# Nanobody design against a Chromatiaceae PIN domain protein

The target was a putative nucleic acid-binding protein from Chromatiaceae that contains a PIN domain.

Target sequence: MPDCRVVNASPLITLAKVGQLGLLEEPGFALIIPDPVAREVLRWPAEDPARKALSAGWGGTPVPVAPDVDIMEWGLGPGESGVLTLARSRQCVAVIDDGAARAAAVALGVRLTGTLGLVLRAARLGRIASAAEILEQLIDVGLRLNNDVVRDALAQVTGESWPRR

Starting nanobody, numbered sequentially along the chain: QVQLQESGGGLVQSGGSLRLSCAASRNISSIDVMGWYRQAPGNQRELVASISDDDSAAYVDSVKGRFTISRDIAENTVYLQMNSLNPEDTAVYYCKGNIFNEFSNREYWGKGTQVTVSS

Folding the sequences together gives this model.
Amino acid sequence: MPDCRVVNASPLITLAKVGQLGLLEEPGFALIIPDPVAREVLRWPAEDPARKALSAGWGGTPVPVAPDVDIMEWGLGPGESGVLTLARSRQCVAVIDDGAARAAAVALGVRLTGTLGLVLRAARLGRIASAAEILEQLIDVGLRLNNDVVRDALAQVTGESWPRR
Amino acid sequence: QVQLQESGGGLVQSGGSLRLSCAASRNISSIDVMGWYRQAPGNQRELVASISDDDSAAYVDSVKGRFTISRDIAENTVYLQMNSLNPEDTAVYYCKGNIFNEFSNREYWGKGTQVTVSS
């Protein structure tokens, strides 16, 4: 039975900026882009790599979603509410980086990962040479990461130092 | 392995305040999400509030505006400030920690602390 991931806008935007959208194309995972997430990405400048990718059809047809009422009560944006609604109803992994949305995912019992988790997994599977190198690039383009979380995760998964050197 | 220990529960009159503490046996700065749950007699354990590693917080609607979750990394402790308490807040309150990576999805629970709100 294939697993599935429902992705929020932030992972799409930041991964695209470093040329790593392929991390979301892992065999064995169906990728789901909620319609409100796609709309958010398509509001970015025309030159934005995520916008260009989605406009060209990357990731398939966005999935319509009406957010569940209880999820709307968490005060999240429409993209995040759509992600959590679909991830819960379809029992998929939510791919989210925002702290409030991650706290809500835990509260709702939704499995979650983030951009960090995708990079770490790719490095362990040999799909990228260095998780730390990619994480530095992601931070440079605006991904916010907790250094203590990154340090512990890198040590556990790849053995790499953080910060690098 | 993370050990969590709650304190600060007790008996309080309606309208009163309490501050719960949850001390962790390891650095809370590396725990992805921490939270407070409660269980009244005969009910399922339910979320009250959660806080992520960037201090973003989420609350169930019934406690918004009355409860505040926070962390003190130097003290390795998570707090729940509970104001404007009412008898429906009476429950055992549990601290929970989650560590997420794709190789393990671990959760840790405290033993709980009783909060009783009298009318």
């Amino acid at each position: 039975m294939p697993d599935c991931r429902v992705v929020n806008a932030s992972p799409l935007i930041t991964l695209a900026k470093v040329g790593q959208l392929g991390l979301l194309e892992e065999p064995g995972f169906a990728l789901i882009i909620p319609d409100p997430v796609a709309r958010e990405v398509l509001r970015w400048p025309a030159e934005d790599p995520a916008r260009k990718a989605l406009s060209a059809g990357w990731g398939g047809t966005p999935v319509p979603v009406a957010p569940d009422v209880d999820i709307m009560e968490w005060g999240l944006g429409p993209g995040e509410s759509g992600v959590l609604t679909l991830a819960r109803s379809r029992q998929c992994v939510a791919v989210i980086d925002d702290g409030a949305a991650r706290a809500a995912a835990v509260a709702l019992g939704v499995r979650l990962t983030g951009t960090l988790g995708l990079v770490l997994r790719a490095a362990r599977l040999g799909r990228i040479a260095s998780a730390a190198e990619i994480l530095e690039q992601l931070i440079d383009v605006g991904l916010r990461l907790n250094n203590d979380v990154v340090r512990d995760a890198l040590a556990q998964v790849t053995g790499e130092s953080w910060p690098r050197r | 392995q993370v050990q969590l220990q709650e304190s600060g529960g007790g008996l309080v009159q309606s309208g009163g305040s309490l501050r719960l503490s949850c001390a962790a046996s390891r650095n809370i700065s590396s725990i992805d999400v921490m939270g407070w749950y409660r269980q009244a007699p005969g009910n399922q354990r339910e979320l009250v509030a959660s806080i992520s590693d960037d201090d973003s917080a989420a609350y169930v609607d019934s406690v918004k505006g009355r409860f505040t979750i926070s962390r003190d990394i130097a003290e390795n402790t998570v707090y729940l400030q509970m104001n404007s308490l009412n008898p429906e807040d009476t429950a055992v309150y549990y601290c929970k920690g989650n560590i997420f990576n794709e190789f393990s999805n671990r959760e840790y629970w405290g033993k709980g602390t009783q909060v009783t709100v009298s009318s």

All structures here were modeled, and every effect on binding is a prediction rather than a measurement.

1. A58N ranked worse than the starting design, which remained the parent. In CDR2, Ala58 had rested against target Trp74 and Ala103. A larger, polar side chain may fit poorly there, but the variant's modeled placement was too uncertain to tell.

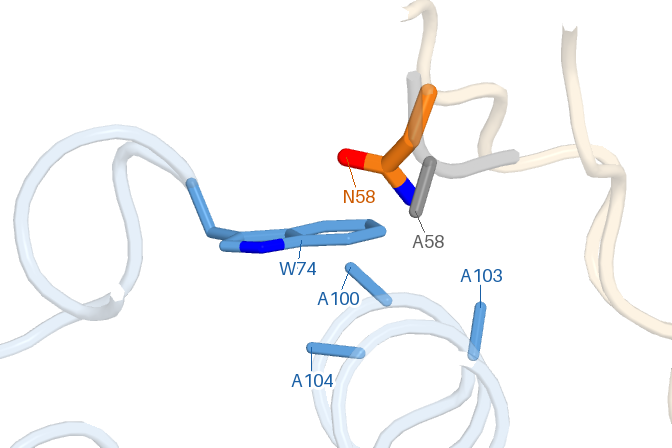
A58N near target Trp74 and Ala103, with the old side chain gray, the new one orange and target residues blue. Dashes in these pictures mark polar contacts in a single prediction; the text counts only contacts that most of the models share.

2. S29L+S50G also scored below the parent. Ser29 in CDR1 had hydrogen-bonded to target Asp148, and Ser50 in CDR2 to the backbone of target Ala103. Neither replacement has a hydroxyl for those bonds, though no reliable model of the complex emerged to show what mattered.

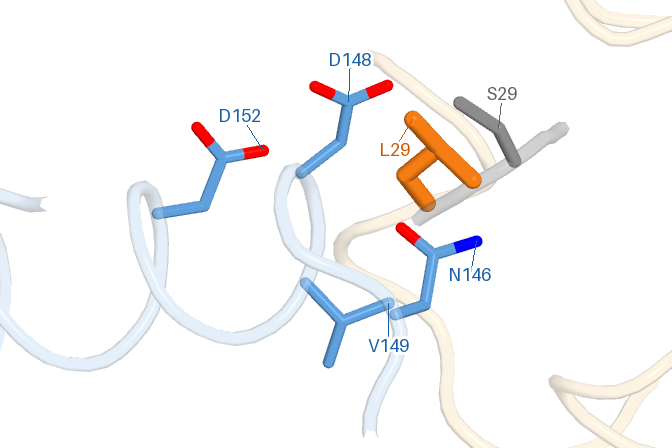
S29L near target Asn146, Asp148 and Val149.

3. With S50L, predicted affinity rose, and the variant became the parent. Leucine traded the hydrogen bond to target Ala103 for packing against Ala103, Val106 and Ala107. This nonpolar helix face probably suited a hydrocarbon side chain better than a small hydroxyl.

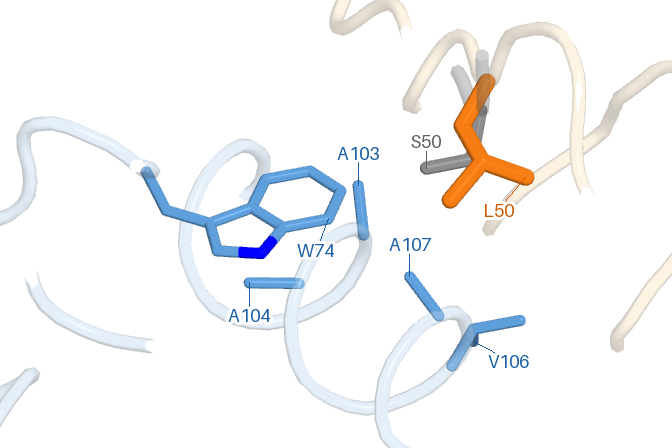
S50L near target Ala103, Val106 and Ala107.

4. D32E+N101Y ranked far better and was carried forward. In CDR3, Asn101 had only grazed target Thr113, whereas Tyr101 lay against target Leu116, Leu120, Val149 and Ala153. In CDR1, Glu32 kept the aspartate's salt bridge to target Arg102 and also reached Val149. Covering a hydrophobic patch with a ring plausibly helped, although the mutations were not tested separately.

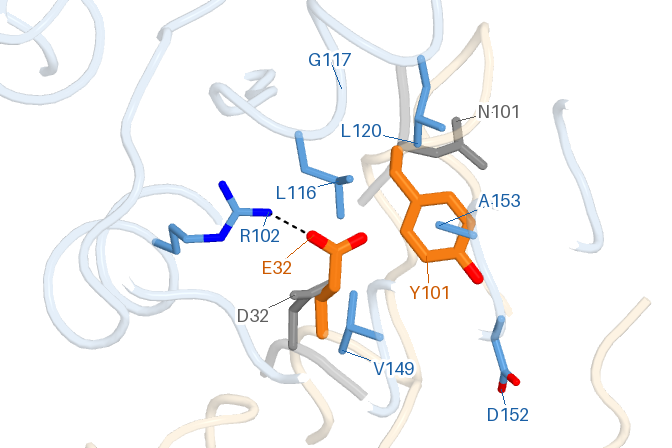
D32E+N101Y near target Arg102, Leu116, Leu120 and Val149.

5. S29G+R106P scored above the parent and replaced it. Gly29 gave up the hydrogen bond to target Asp148, while binder Ser52 gained one to the backbone of target Gly99. Position 106 in CDR3 had no lasting target contact as arginine or proline. Altered loop shape may have contributed, but the contacts did not clearly explain the gain.

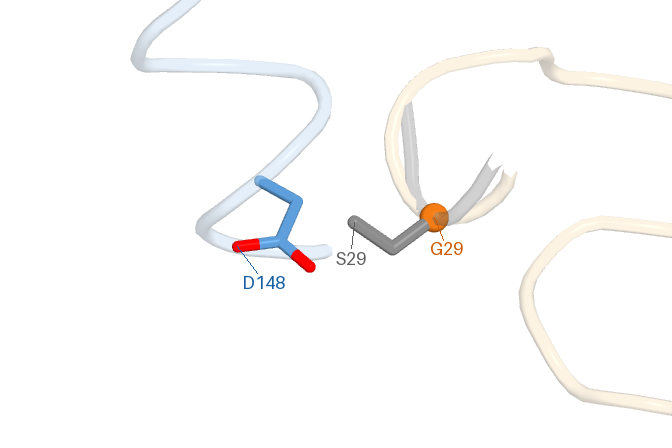
S29G near target Asp148.

6. F103A left predicted affinity about level, and the parent was kept. Phe103 in CDR3 had leaned on target Arg121, and alanine made no persistent contact. The ring therefore appeared to contribute little.

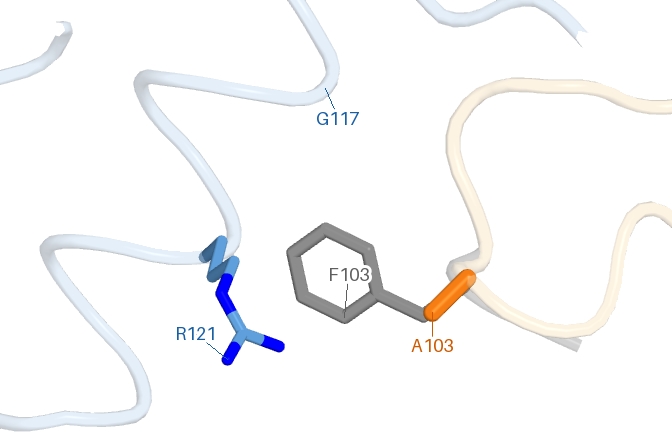
F103A near target Gly117 and Arg121.

7. Predicted affinity fell sharply with G29K. Gly29 had only brushed the target, while Lys29 packed against target Asp148 without a salt bridge and made a backbone hydrogen bond to Asn146. In CDR2, Ser52 lost its bond to target Gly99, and Asp53 left target Val149. The long side chain may have disturbed how the neighboring loop sat.

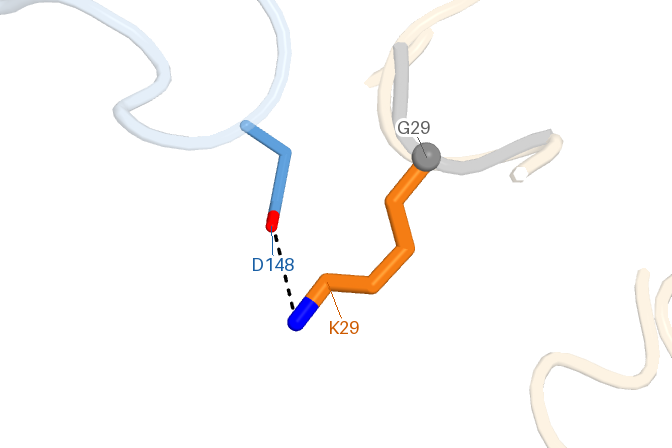
G29K near target Asp148.

8. D53I ranked far worse than the parent. Isoleucine kept the aspartate's packing against target Asn146 and Val149 but lost its backbone hydrogen bond to Asn146. Binder Ser52 and Asp54 also lost their bonds to target Gly99. Aspartate often stabilizes tight turns, so a branched, nonpolar replacement may have distorted CDR2.

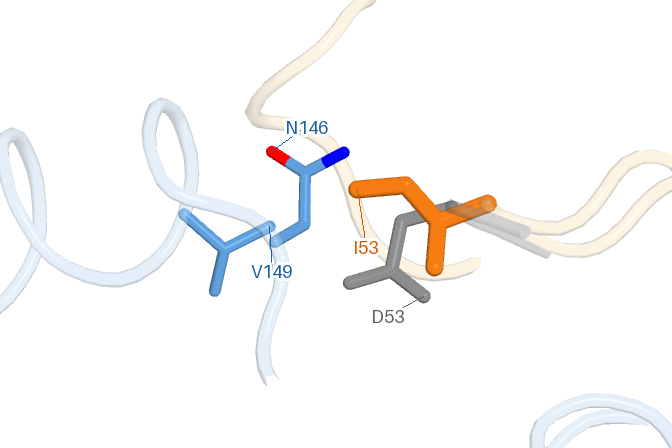
D53I near target Asn146 and Val149.

9. R26E+S30G scored about even with the parent and was not adopted. In CDR1, Arg26 had been in marginal contact with target Asp152, and Glu26 found no stable partner. Gly30 lost the serine's hydrogen bond to Asp152 and most of its packing, suggesting that these contacts were dispensable, at least in this combination.

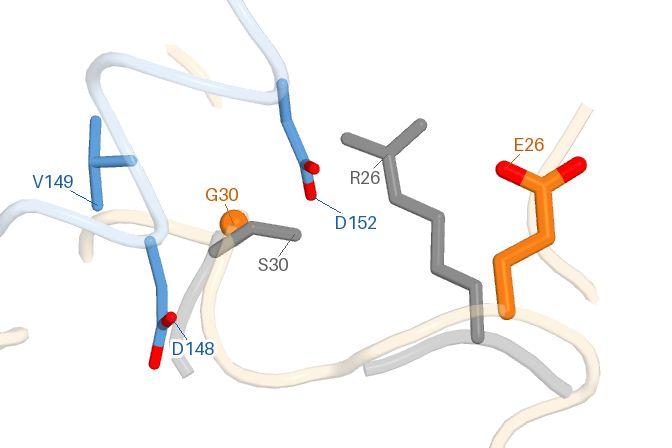
R26E+S30G near target Asp148, Val149 and Asp152.

10. D54S+Y101D scored far below the parent. Ser54 removed a negative charge near target Asp98 but also the hydrogen bond to Gly99. Tyr101 had spanned the hydrophobic patch as far as target Val157, whereas Asp101 scarcely reached Leu120, and the nanobody shifted on the target. A short, charged side chain was probably a poor match for that surface, though either mutation could have contributed.

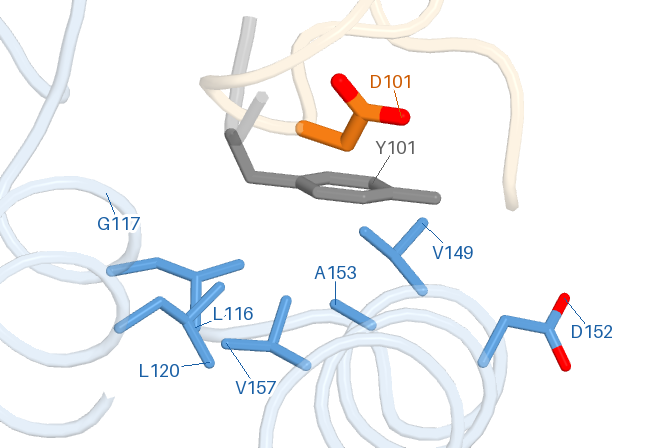
Y101D near target Leu116, Leu120, Val149 and Val157.

11. L50S+S52D brought a large fall in predicted affinity. Ser50 regained its hydrogen bond to target Ala103 at the expense of the leucine's packing, reversing an earlier favorable mutation. Asp52 formed a salt bridge with target Arg102 but lost the serine's bond to the Gly99 backbone. The new charge pair apparently could not offset these losses.

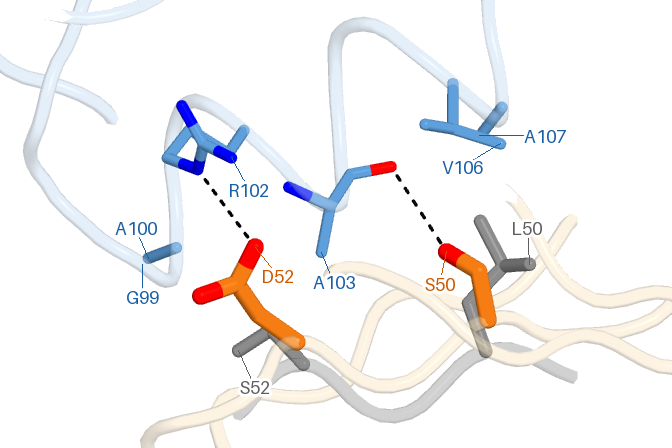
L50S+S52D near target Gly99, Arg102, Ala103 and Val106.

12. G29R+S52D ranked far worse. Unlike glycine, Arg29 made a salt bridge with target Asp148, but neither Asp52 nor binder Asp54 was hydrogen-bonded to target Gly99 any longer. Bulk at position 29 and a carboxylate unable to donate the serine's hydrogen bond were both plausible causes.

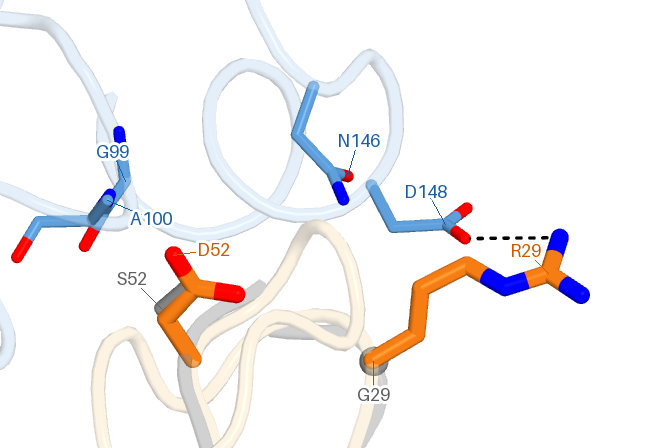
G29R+S52D near target Gly99, Asn146 and Asp148.

13. For G29S+F103E, predicted affinity was essentially unchanged, and the parent stayed. Ser29 restored the hydrogen bond to target Asp148 and added a backbone bond to Asn146. Glu103 still lay against target Arg121, now with a salt bridge. These polar contacts brought no net gain, perhaps because they competed with water.

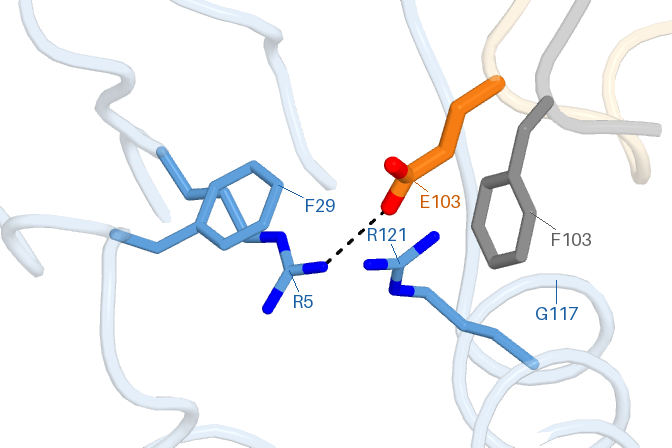
F103E near target Gly117 and Arg121.

14. L50N+F103W ranked level with the parent and was set aside. Asn50 packed on and hydrogen-bonded to target Ala103 but lost the leucine's contacts with Val106 and Ala107. Trp103 kept the contact with target Arg121 and extended to Met1 and Phe29. Asparagine may have been an adequate substitute, or the larger ring may have masked a loss.

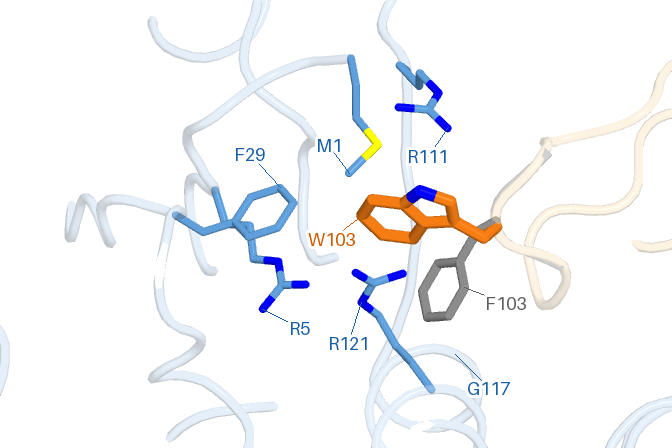
F103W near target Met1, Phe29 and Arg121.

15. Predicted affinity fell steeply with F100L+Y101L. In CDR3, Leu100 kept the phenylalanine's contacts with target Val106 and Leu112, but Leu101 only skimmed target Ala153 in place of the tyrosine's broad packing. This suggested that position 101 needed size and shape as well as hydrophobicity, although an effect of Leu100 could not be excluded.

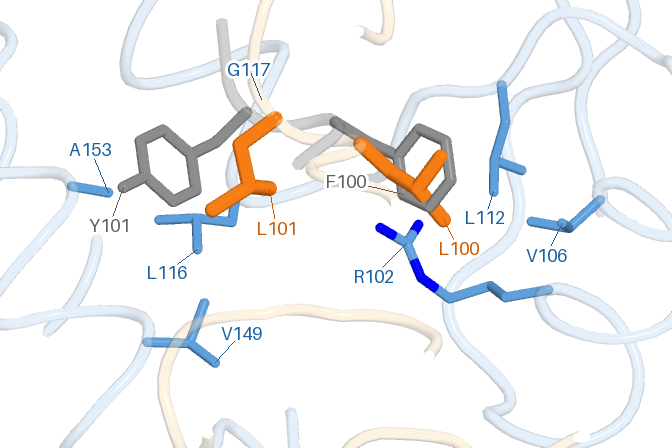
F100L+Y101L near target Val106, Leu112, Leu116 and Ala153.

16. L50S+Y101N scored far below the parent. Ser50 again exchanged packing for a hydrogen bond to target Ala103, and Asn101 retained only target Val157 among the tyrosine's partners. Binder Asp53 and Asp54 lost their bonds to target Asn146 and Gly99. Uncovering both nonpolar patches probably accounted for much of the drop.

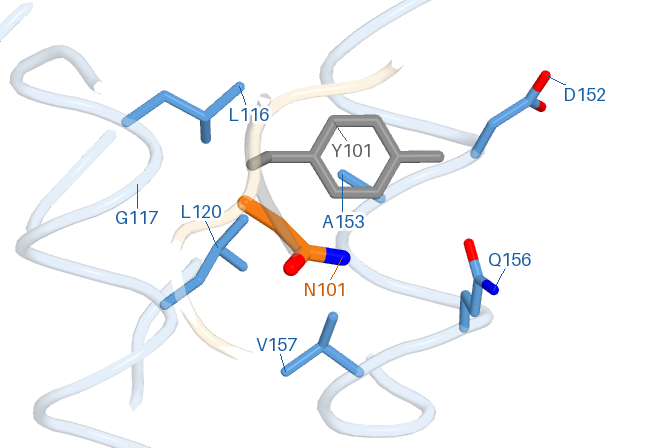
Y101N near target Leu116, Leu120, Ala153 and Val157.

The best design was variant 5, which carried S29G+D32E+S50L+N101Y+R106P. It ranked far better than the starting nanobody, and its interface was modeled with confidence.

Final sequence: QVQLQESGGGLVQSGGSLRLSCAASRNIGSIEVMGWYRQAPGNQRELVALISDDDSAAYVDSVKGRFTISRDIAENTVYLQMNSLNPEDTAVYYCKGNIFYEFSNPEYWGKGTQVTVSS

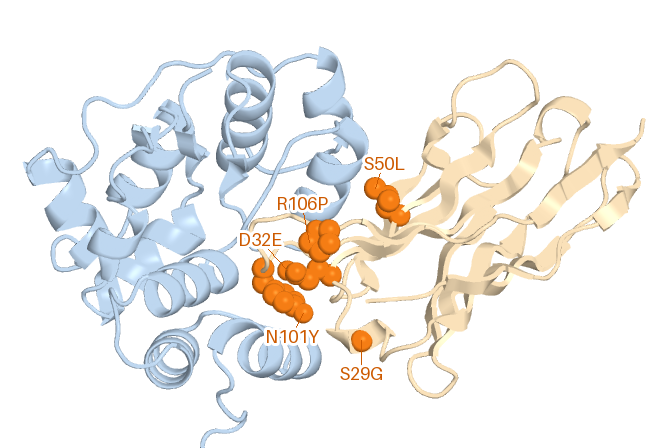
The final complex, with the target pale blue, the binder pale orange and side chains that differ from the start shown as orange spheres.

The predictions favored a binder that covered two nonpolar patches. Tyr101 spanned target Leu116, Leu120, Val149, Ala153 and Val157, and every variant that replaced it ranked far worse, though each had a second mutation. Leu50 covered target Ala103, Val106 and Ala107, where it outranked serine. Around it, binder Val33, Leu47 and Phe100 added packing, and Glu32 paired with target Arg102.

The models also favored short polar residues at binder positions 52 to 54, hydrogen-bonded to target Gly99 and Asn146, along with alanine over asparagine at 58 and glycine or serine at 29. Position 103 appeared tolerant of varied side chains. The changes to avoid, on these predictions, were long side chains at 29, isoleucine at 53, and probably aspartate at 52 or anything smaller than tyrosine at 101. No variant that added a salt bridge ranked above its parent.